Biochemist: The target is the core-binding domain of the Shigella phage Sf6 integrase: NSFSAIYKEWYDHKKQVWSVGYATELAKMFDDDILPIIGGLEIQDIEPMQLLEVIRRFEDRGAMERANKARRRCGEVFRYAI

The starting binder is a nanobody, numbered sequentially along its chain: EVQLVESGGGTVQPGGSLRLSCEVSGTTVSESFGGWDRQAPGKQRELVATINIRGSTSYADSVKGRFAISRDKDKNTVYLEMNNLKPEDTAVYYCDVFGKPVGGPLFEESWGQGTQVTVSS

A model of the two together, with the target as the first chain:
Amino acid sequence: NSFSAIYKEWYDHKKQVWSVGYATELAKMFDDDILPIIGGLEIQDIEPMQLLEVIRRFEDRGAMERANKARRRCGEVFRYAI
Amino acid sequence: EVQLVESGGGTVQPGGSLRLSCEVSGTTVSESFGGWDRQAPGKQRELVATINIRGSTSYADSVKGRFAISRDKDKNTVYLEMNNLKPEDTAVYYCDVFGKPVGGPLFEESWGQGTQVTVSS
């Protein structure tokens, strides 16, 4: 399955425990900055440099906490794929 | 299987220094994101330092200028050098690695069991 497909299942599952505002903000982060780069890739085919490309977008904007949030949420999507 | 073993914790006086080590097996640290979190009693876990796949580092404001994260690819180890330690740095420190396990296709985040750092006045 593609990263985007796994993300959508994970998001629908997790949003039940988040506030509407947080869930909306998280979806925007994925839509704007994560899915354009890796969303169409098969999740098992994603390589370290592709994931770095995603995270570096946040780091280049000086947003350490946002970069960490992106990385950890991507990690949860990968875990959901297991 | 990815395994992380932290060491180097202990008790020091304010102003002291410690170096934490995180020995990693089952994945390659130089192709992974590395990091350290900490959790003080009764508090939520907080991010301390990160090192990305290319070696670029970032730090929480509370530790900037005092802590340094690094890695050694030959020893497959992530380090946290802690200088000018303060009582508020007292916590259990957890190493984390986010990378692909050897032989596996999927990125995986792995955590160590934690090592105690105590800064007592």

Where does it sit?

Structural biologist: On a mostly helical face, where the target's hydrophobic P48, L51, L52, I55 and F78 lie among charged residues, including E47, E59, D60, R71 and R72. The structures and binding effects are all computed, not measured.

Biochemist: Every mutation I name is on the binder. Its L106, in CDR3, rests against target I43, Q44, F78 and A81. Tell me plainly whether L106->P helps or harms binding.

Structural biologist: Harms, by prediction. Of those partners, proline keeps only F78, probably because its compact ring lacks leucine's reach.

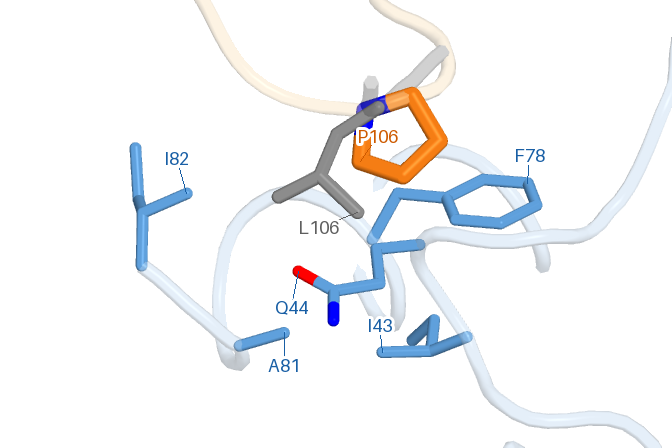
L106->P, old side chain gray and new orange, with target I43, Q44, F78, A81 and I82 in blue. Dashes in these pictures mark polar contacts in a single prediction; some don't hold up in repeat predictions, and the text doesn't count them.

Biochemist: R54, in CDR2, touches target M49 and L52 and lies near target R56. Tell me whether R54->S affects binding.

Structural biologist: It seems to: predicted binding improves, making this the running best. Serine only grazes target L52, but relieving repulsion between the arginines may outweigh the lost packing.

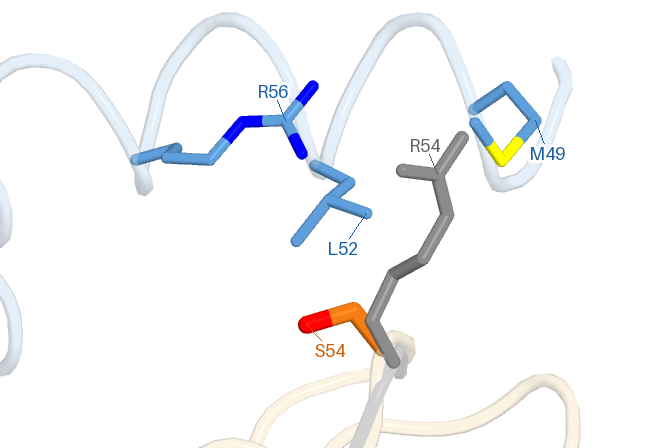
R54->S beside target M49, L52 and R56.

Biochemist: S58, also in CDR2, touches target M64. Rate S58->Y as positive, negative or null for affinity.

Structural biologist: Null, most likely, in the model. The larger side chain finds no partner beyond target M64, and serine stays.

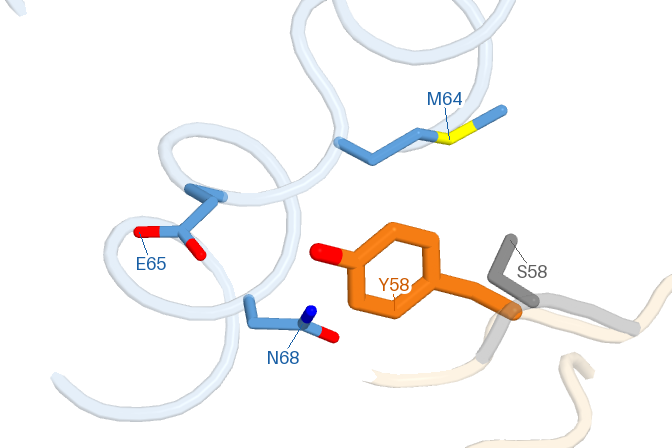
S58->Y beside target M64, E65 and N68.

Biochemist: In CDR2, T50 and S56 have no stable contacts, while CDR3's F107 meets target I46, E47, P48, L51 and F78. Does T50->N + S56->R + F107->M help or harm?

Structural biologist: It's predicted to help, and all three carry forward. Binder N50 hydrogen-bonds to target N68 and R71, binder R56 forms salt bridges with target E59 and D60, and M107 lies against target P48 and F78. The new polar pairings plausibly contribute, but this mutant cannot apportion credit.

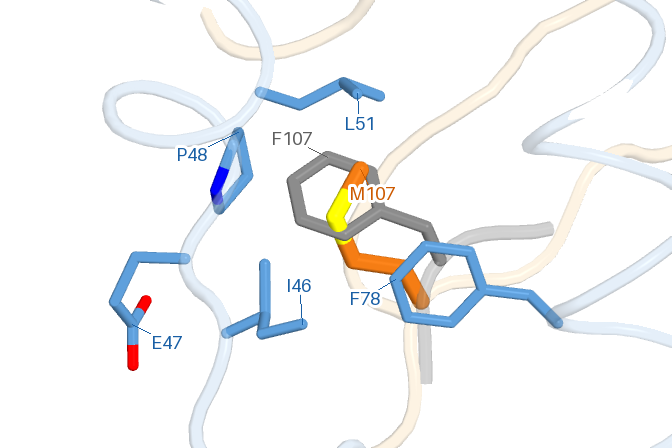
F107->M beside target I46, E47, P48, L51 and F78.

Biochemist: Binder S58 now hydrogen-bonds to target N68. Does S58->Y affect binding in this background?

Structural biologist: It seems to: modelled binding improves, and tyrosine joins the running best. It spreads across target M64, E65 and N68 and hydrogen-bonds to E65. The preceding mutations may have let the ring settle differently.

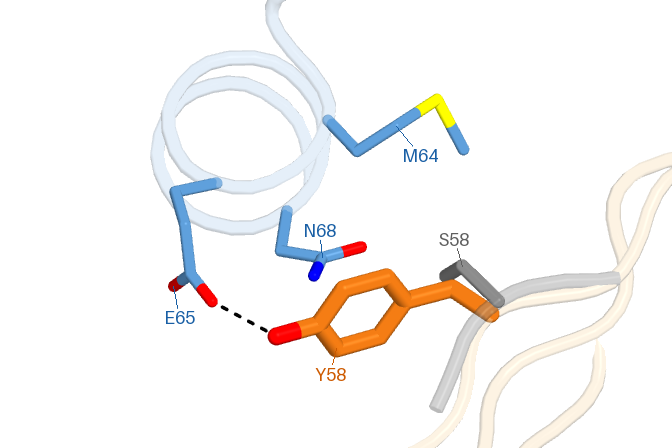
S58->Y with target M64, E65 and N68.

Biochemist: L106 now touches target I43, Q44, F78, A81 and I82, and M107 touches target I46, P48, L51 and F78. Rate L106->P + M107->F for affinity.

Structural biologist: Strongly negative, the prediction says. Phenylalanine adds target E47, but proline retains only target F78, and binder K100 and P105 lose packing. This stretch of CDR3 probably fits less snugly.

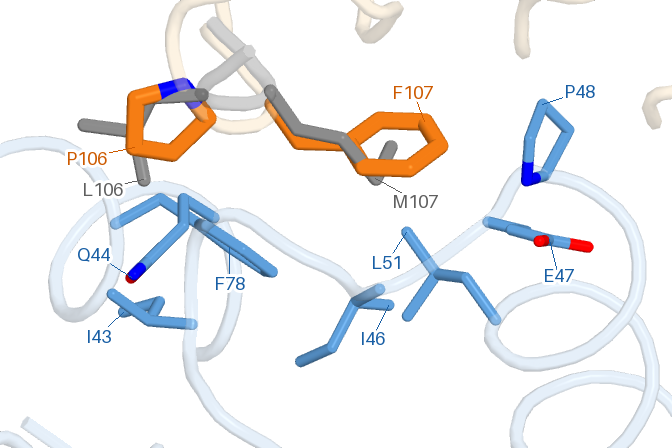
L106->P + M107->F beside target I43, Q44, I46, E47, P48, L51 and F78.

Biochemist: Starting from those same methionine contacts, does M107->F alone help or harm?

Structural biologist: Harms, as modelled. The ring reaches target E47, but binder G34 loses its backbone hydrogen bond to target R71, and F98 loses target C74. Flexible methionine may accommodate the surrounding interface better.

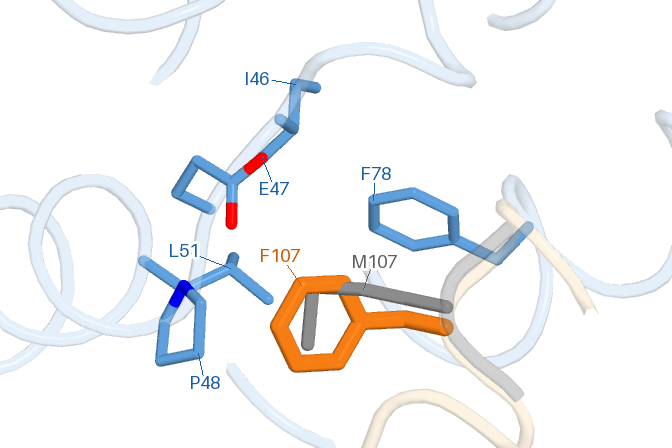
M107->F beside target I46, E47, P48, L51 and F78.

Biochemist: G34, in CDR1, makes that backbone bond, and L106 covers the patch around target I43 and F78. Does G34->F + L106->Y affect binding?

Structural biologist: It seems to: predicted binding weakens sharply, and the binder cannot be placed reliably. Either bulky ring might crowd the interface, but I can't separate them.

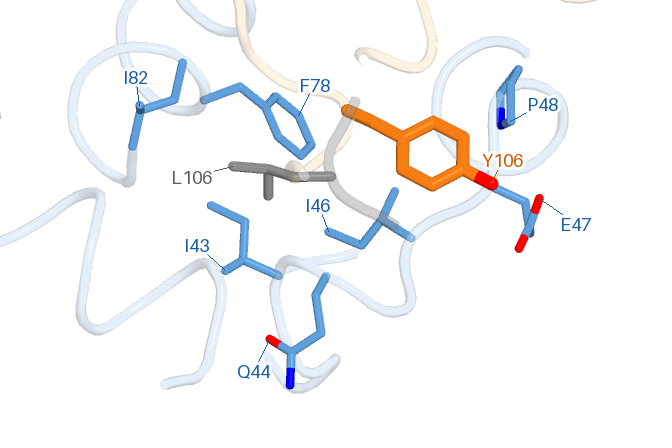
L106->Y overlaid on the running best's pose, with target residues including I43, Q44, F78 and I82.

Biochemist: Binder R56 pairs with target E59 and D60, though near target R56. CDR3's F98 sits against target L51, C74, G75 and F78. Rate R56->N + F98->L.

Structural biologist: Very negative for predicted affinity. Asparagine hydrogen-bonds to target E59 without the salt bridges, and leucine keeps only target L51. Both losses could matter.

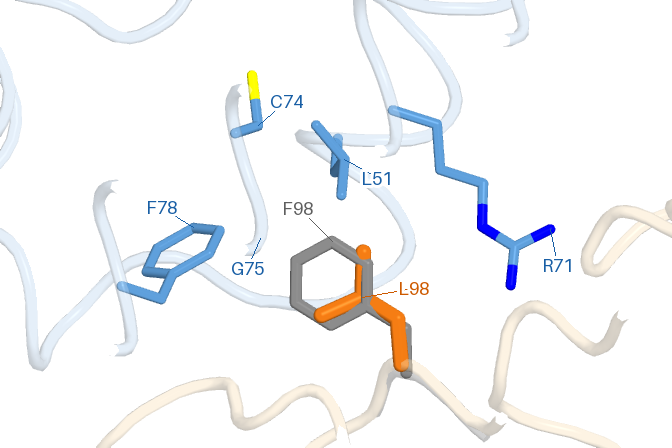
F98->L beside target L51, R71, C74, G75 and F78.

Biochemist: S54 skims target L52 and R56, while L106 and M107 cover their patches around target F78. Does S54->R + L106->P + M107->F help or harm?

Structural biologist: Harms greatly, by prediction. Arginine regains target M49 and L52, proline holds target I43, Q44 and F78, and phenylalanine adds target E47. However, position 106 loses target A81 and I82, and binder N50 and K100 lose packing, which may outweigh the gains.

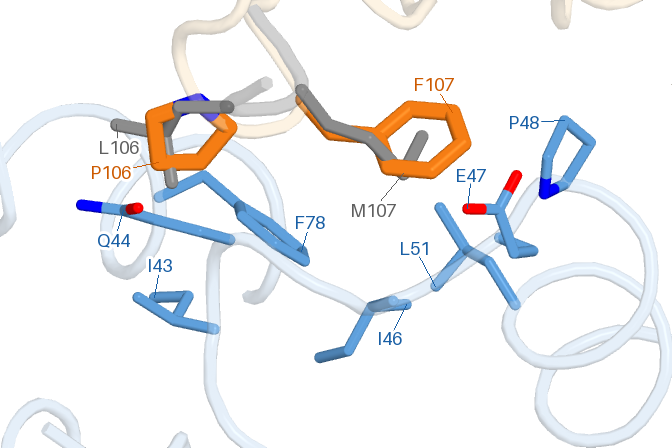
L106->P + M107->F with target I43, Q44, I46, E47, P48, L51 and F78.

Biochemist: G34 bonds to target R71, G35 just brushes it, and F98 occupies the patch around target C74. Does G34->Q + G35->E + F98->W affect binding?

Structural biologist: Apparently: computed binding is much weaker. E35 forms a salt bridge with target R71, and tryptophan also reaches that arginine, but Q34 has no stable contact and binder D96 loses its own bridge to it. The region may be overcrowded.

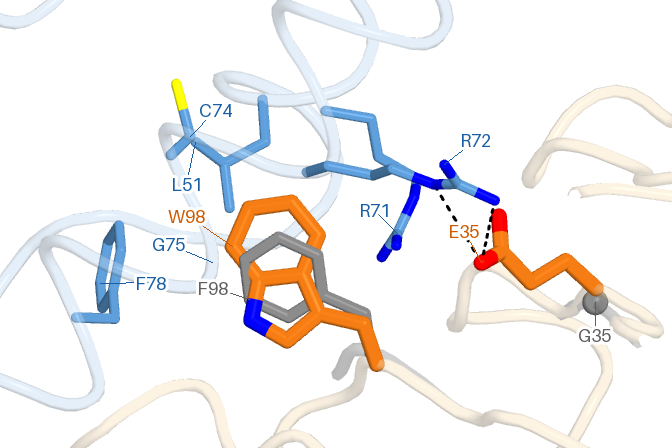
G35->E + F98->W beside target L51, R71, R72, C74, G75 and F78.

Biochemist: CDR2's I51 scarcely meets target R71, and L106 still touches target I43, Q44, F78, A81 and I82. Rate I51->Y + L106->P.

Structural biologist: Positive, most likely, in the model, so both enter the running best. Binder Y51 hydrogen-bonds through its backbone to target R71, while proline only skims its patch and D96 loses its salt bridge. Since proline hurt on its own earlier, tyrosine may be compensating by adjusting the backbone, but no mutant isolates it.

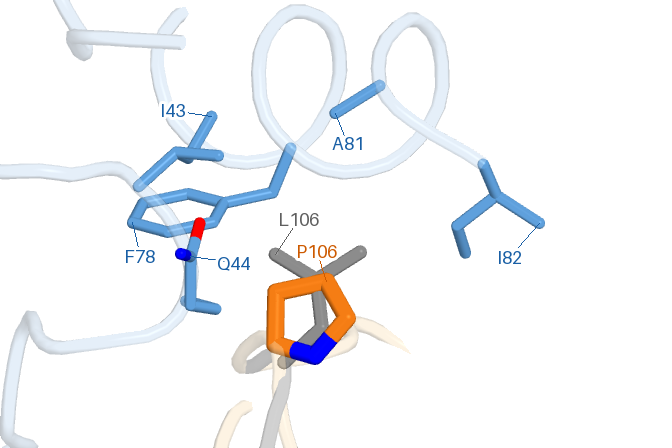
L106->P beside target I43, Q44, F78, A81 and I82.

Biochemist: F33, in CDR1, nestles against target L51, L52, I55 and R71. Does F33->V help or harm?

Structural biologist: It's predicted to harm severely, with no dependable binding arrangement. Valine is hydrophobic too, but probably too short to span that surface.

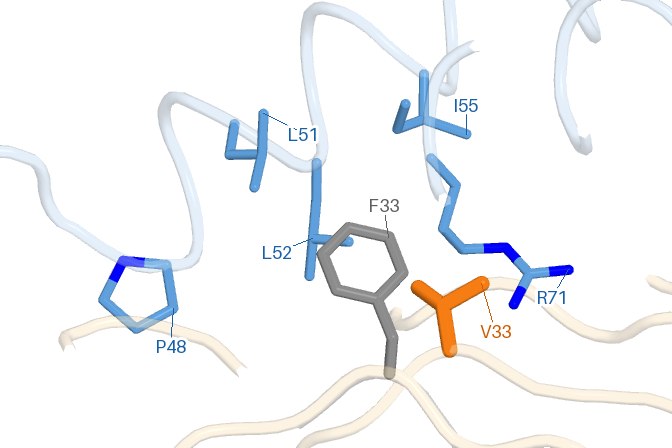
F33->V beside target P48, L51, L52, I55 and R71.

Biochemist: F98 still contacts target L51, C74, G75 and F78. Does F98->S affect binding?

Structural biologist: It seems to: predicted binding falls steeply. Serine hydrogen-bonds to target R71, but binder G34 and Y51 lose their backbone bonds to it. A small polar group presumably leaves the hydrophobic patch unfilled.

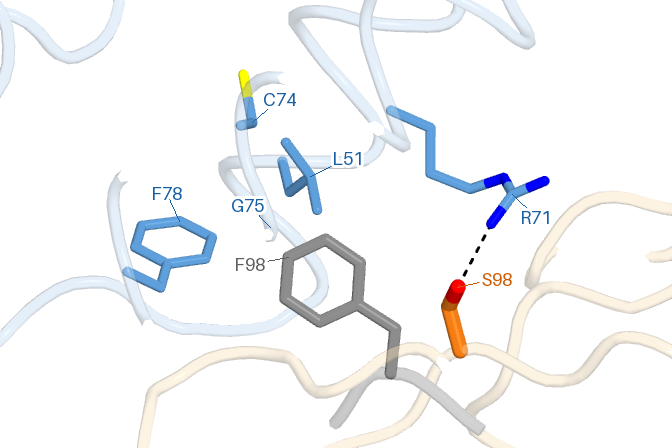
F98->S beside target L51, R71, C74, G75 and F78.

Biochemist: G34 has its backbone bond to target R71. Rate G34->K alone.

Structural biologist: Strongly negative, as computed. Lysine finds no lasting partner, the binder shifts, and F33 comes away from target L51 and L52. All the mutants replacing G34 fare badly, suggesting a need for glycine's small size or backbone freedom.

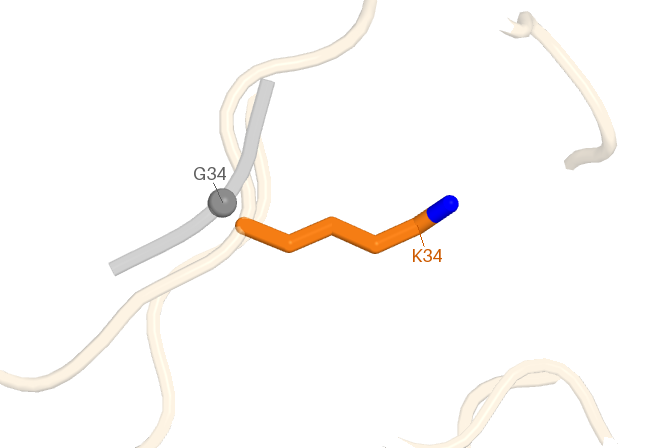
G34->K, with the old binder laid onto the mutant's pose and no target residue near enough to draw.

Biochemist: Back to F98, against target L51, C74, G75 and F78. Does F98->W alone help or harm?

Structural biologist: Harms considerably, in the prediction. Tryptophan keeps those partners and adds target R71, so its own contacts don't explain the result. Its bulk may disturb CDR3, since K100 loses packing against target E47, and M107 against target I46.

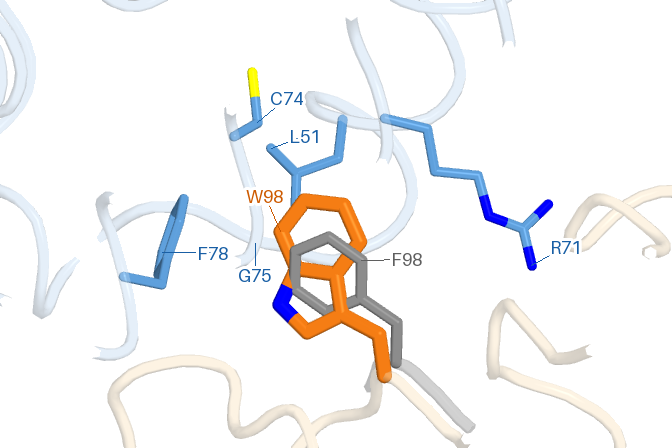
F98->W beside target L51, R71, C74, G75 and F78.

Biochemist: At that same patch, does F98->I affect binding?

Structural biologist: It seems to: modelled binding weakens, though less than with serine or tryptophan. Isoleucine only grazes target L51, R71, G75 and F78, probably offering suitable chemistry without the ring's reach.

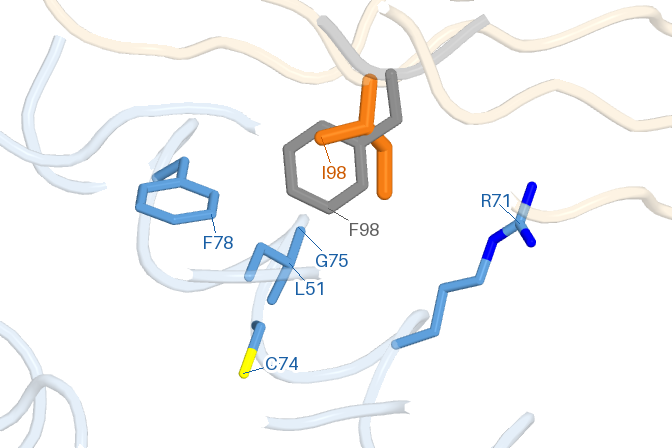
F98->I beside target L51, R71, C74, G75 and F78.

Biochemist: In CDR3, P105 touches target Q44, while E109 forms a salt bridge with target R72 and a backbone hydrogen bond to target R79. Rate P105->E + E109->D.

Structural biologist: Very negative for expected affinity, with no trustworthy placement of the binder. Losing proline could loosen the loop, and aspartate may fall short of target R72, but neither effect is isolated.

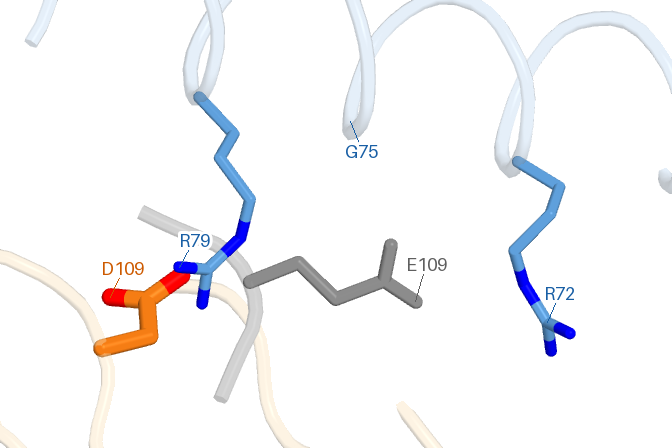
E109->D overlaid on the running best's pose, with target R72, G75 and R79.

Biochemist: Y58 now lies against target M64 and N68. Does Y58->T help or harm?

Structural biologist: Harms markedly, by prediction. Threonine keeps only M64, and binder R56 loses its salt bridge to target E59. The ring may help position CDR2.

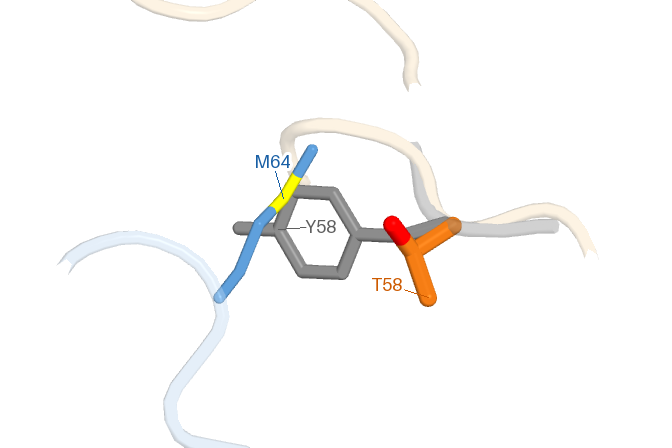
Y58->T beside target M64, with the old binder laid onto the mutant's pose.

Biochemist: Which design comes out best overall?

Structural biologist: The one carrying T50->N + I51->Y + R54->S + S56->R + S58->Y + L106->P + F107->M. Its interface is confidently modelled, and it is predicted to bind far better than the starting design: EVQLVESGGGTVQPGGSLRLSCEVSGTTVSESFGGWDRQAPGKQRELVANYNISGRTYYADSVKGRFAISRDKDKNTVYLEMNNLKPEDTAVYYCDVFGKPVGGPPMEESWGQGTQVTVSS

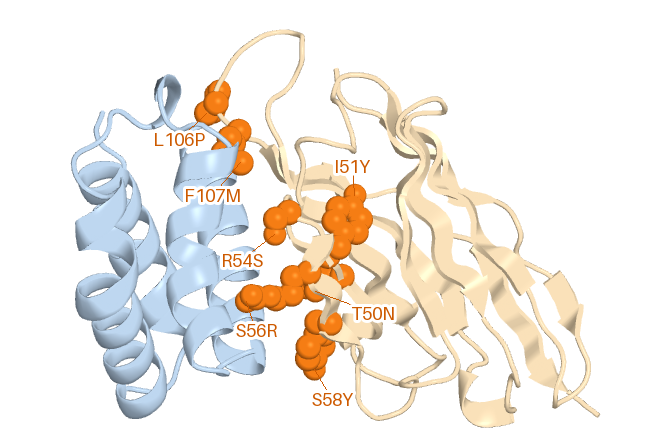
The final complex, with the target pale blue, the binder pale orange and side chains that differ from the start as orange spheres.

Biochemist: So what does this target want from a binder?

Structural biologist: The predictions favor a closely fitted hydrophobic center: binder F33 against target L51, L52 and I55, binder F98 against target L51, C74, G75 and F78, and a flexible methionine at 107. They also favor glycine at binder position 34, with its backbone bonded to target R71.

Around that center, they favor matched charges and polar groups. Serine at binder position 54 avoids placing a positive charge near target R56, and binder D37, E109 and K100 retain salt bridges to target R72 or E47. Binder R56 faces target E59 and D60, while binder N50 and Y51 engage target R71, although these mutations are supported only in combinations. Context matters: tyrosine at 58 helps only after other changes, and proline at 106 appears in an improvement only alongside Y51.

The predictions argue against shrinking F33 or Y58, giving position 34 a large side chain, swapping F98 for something smaller or larger, and making P105->E + E109->D together. Extra contacts alone are a poor guide, because a bigger side chain can gain partners while its neighbors lose theirs.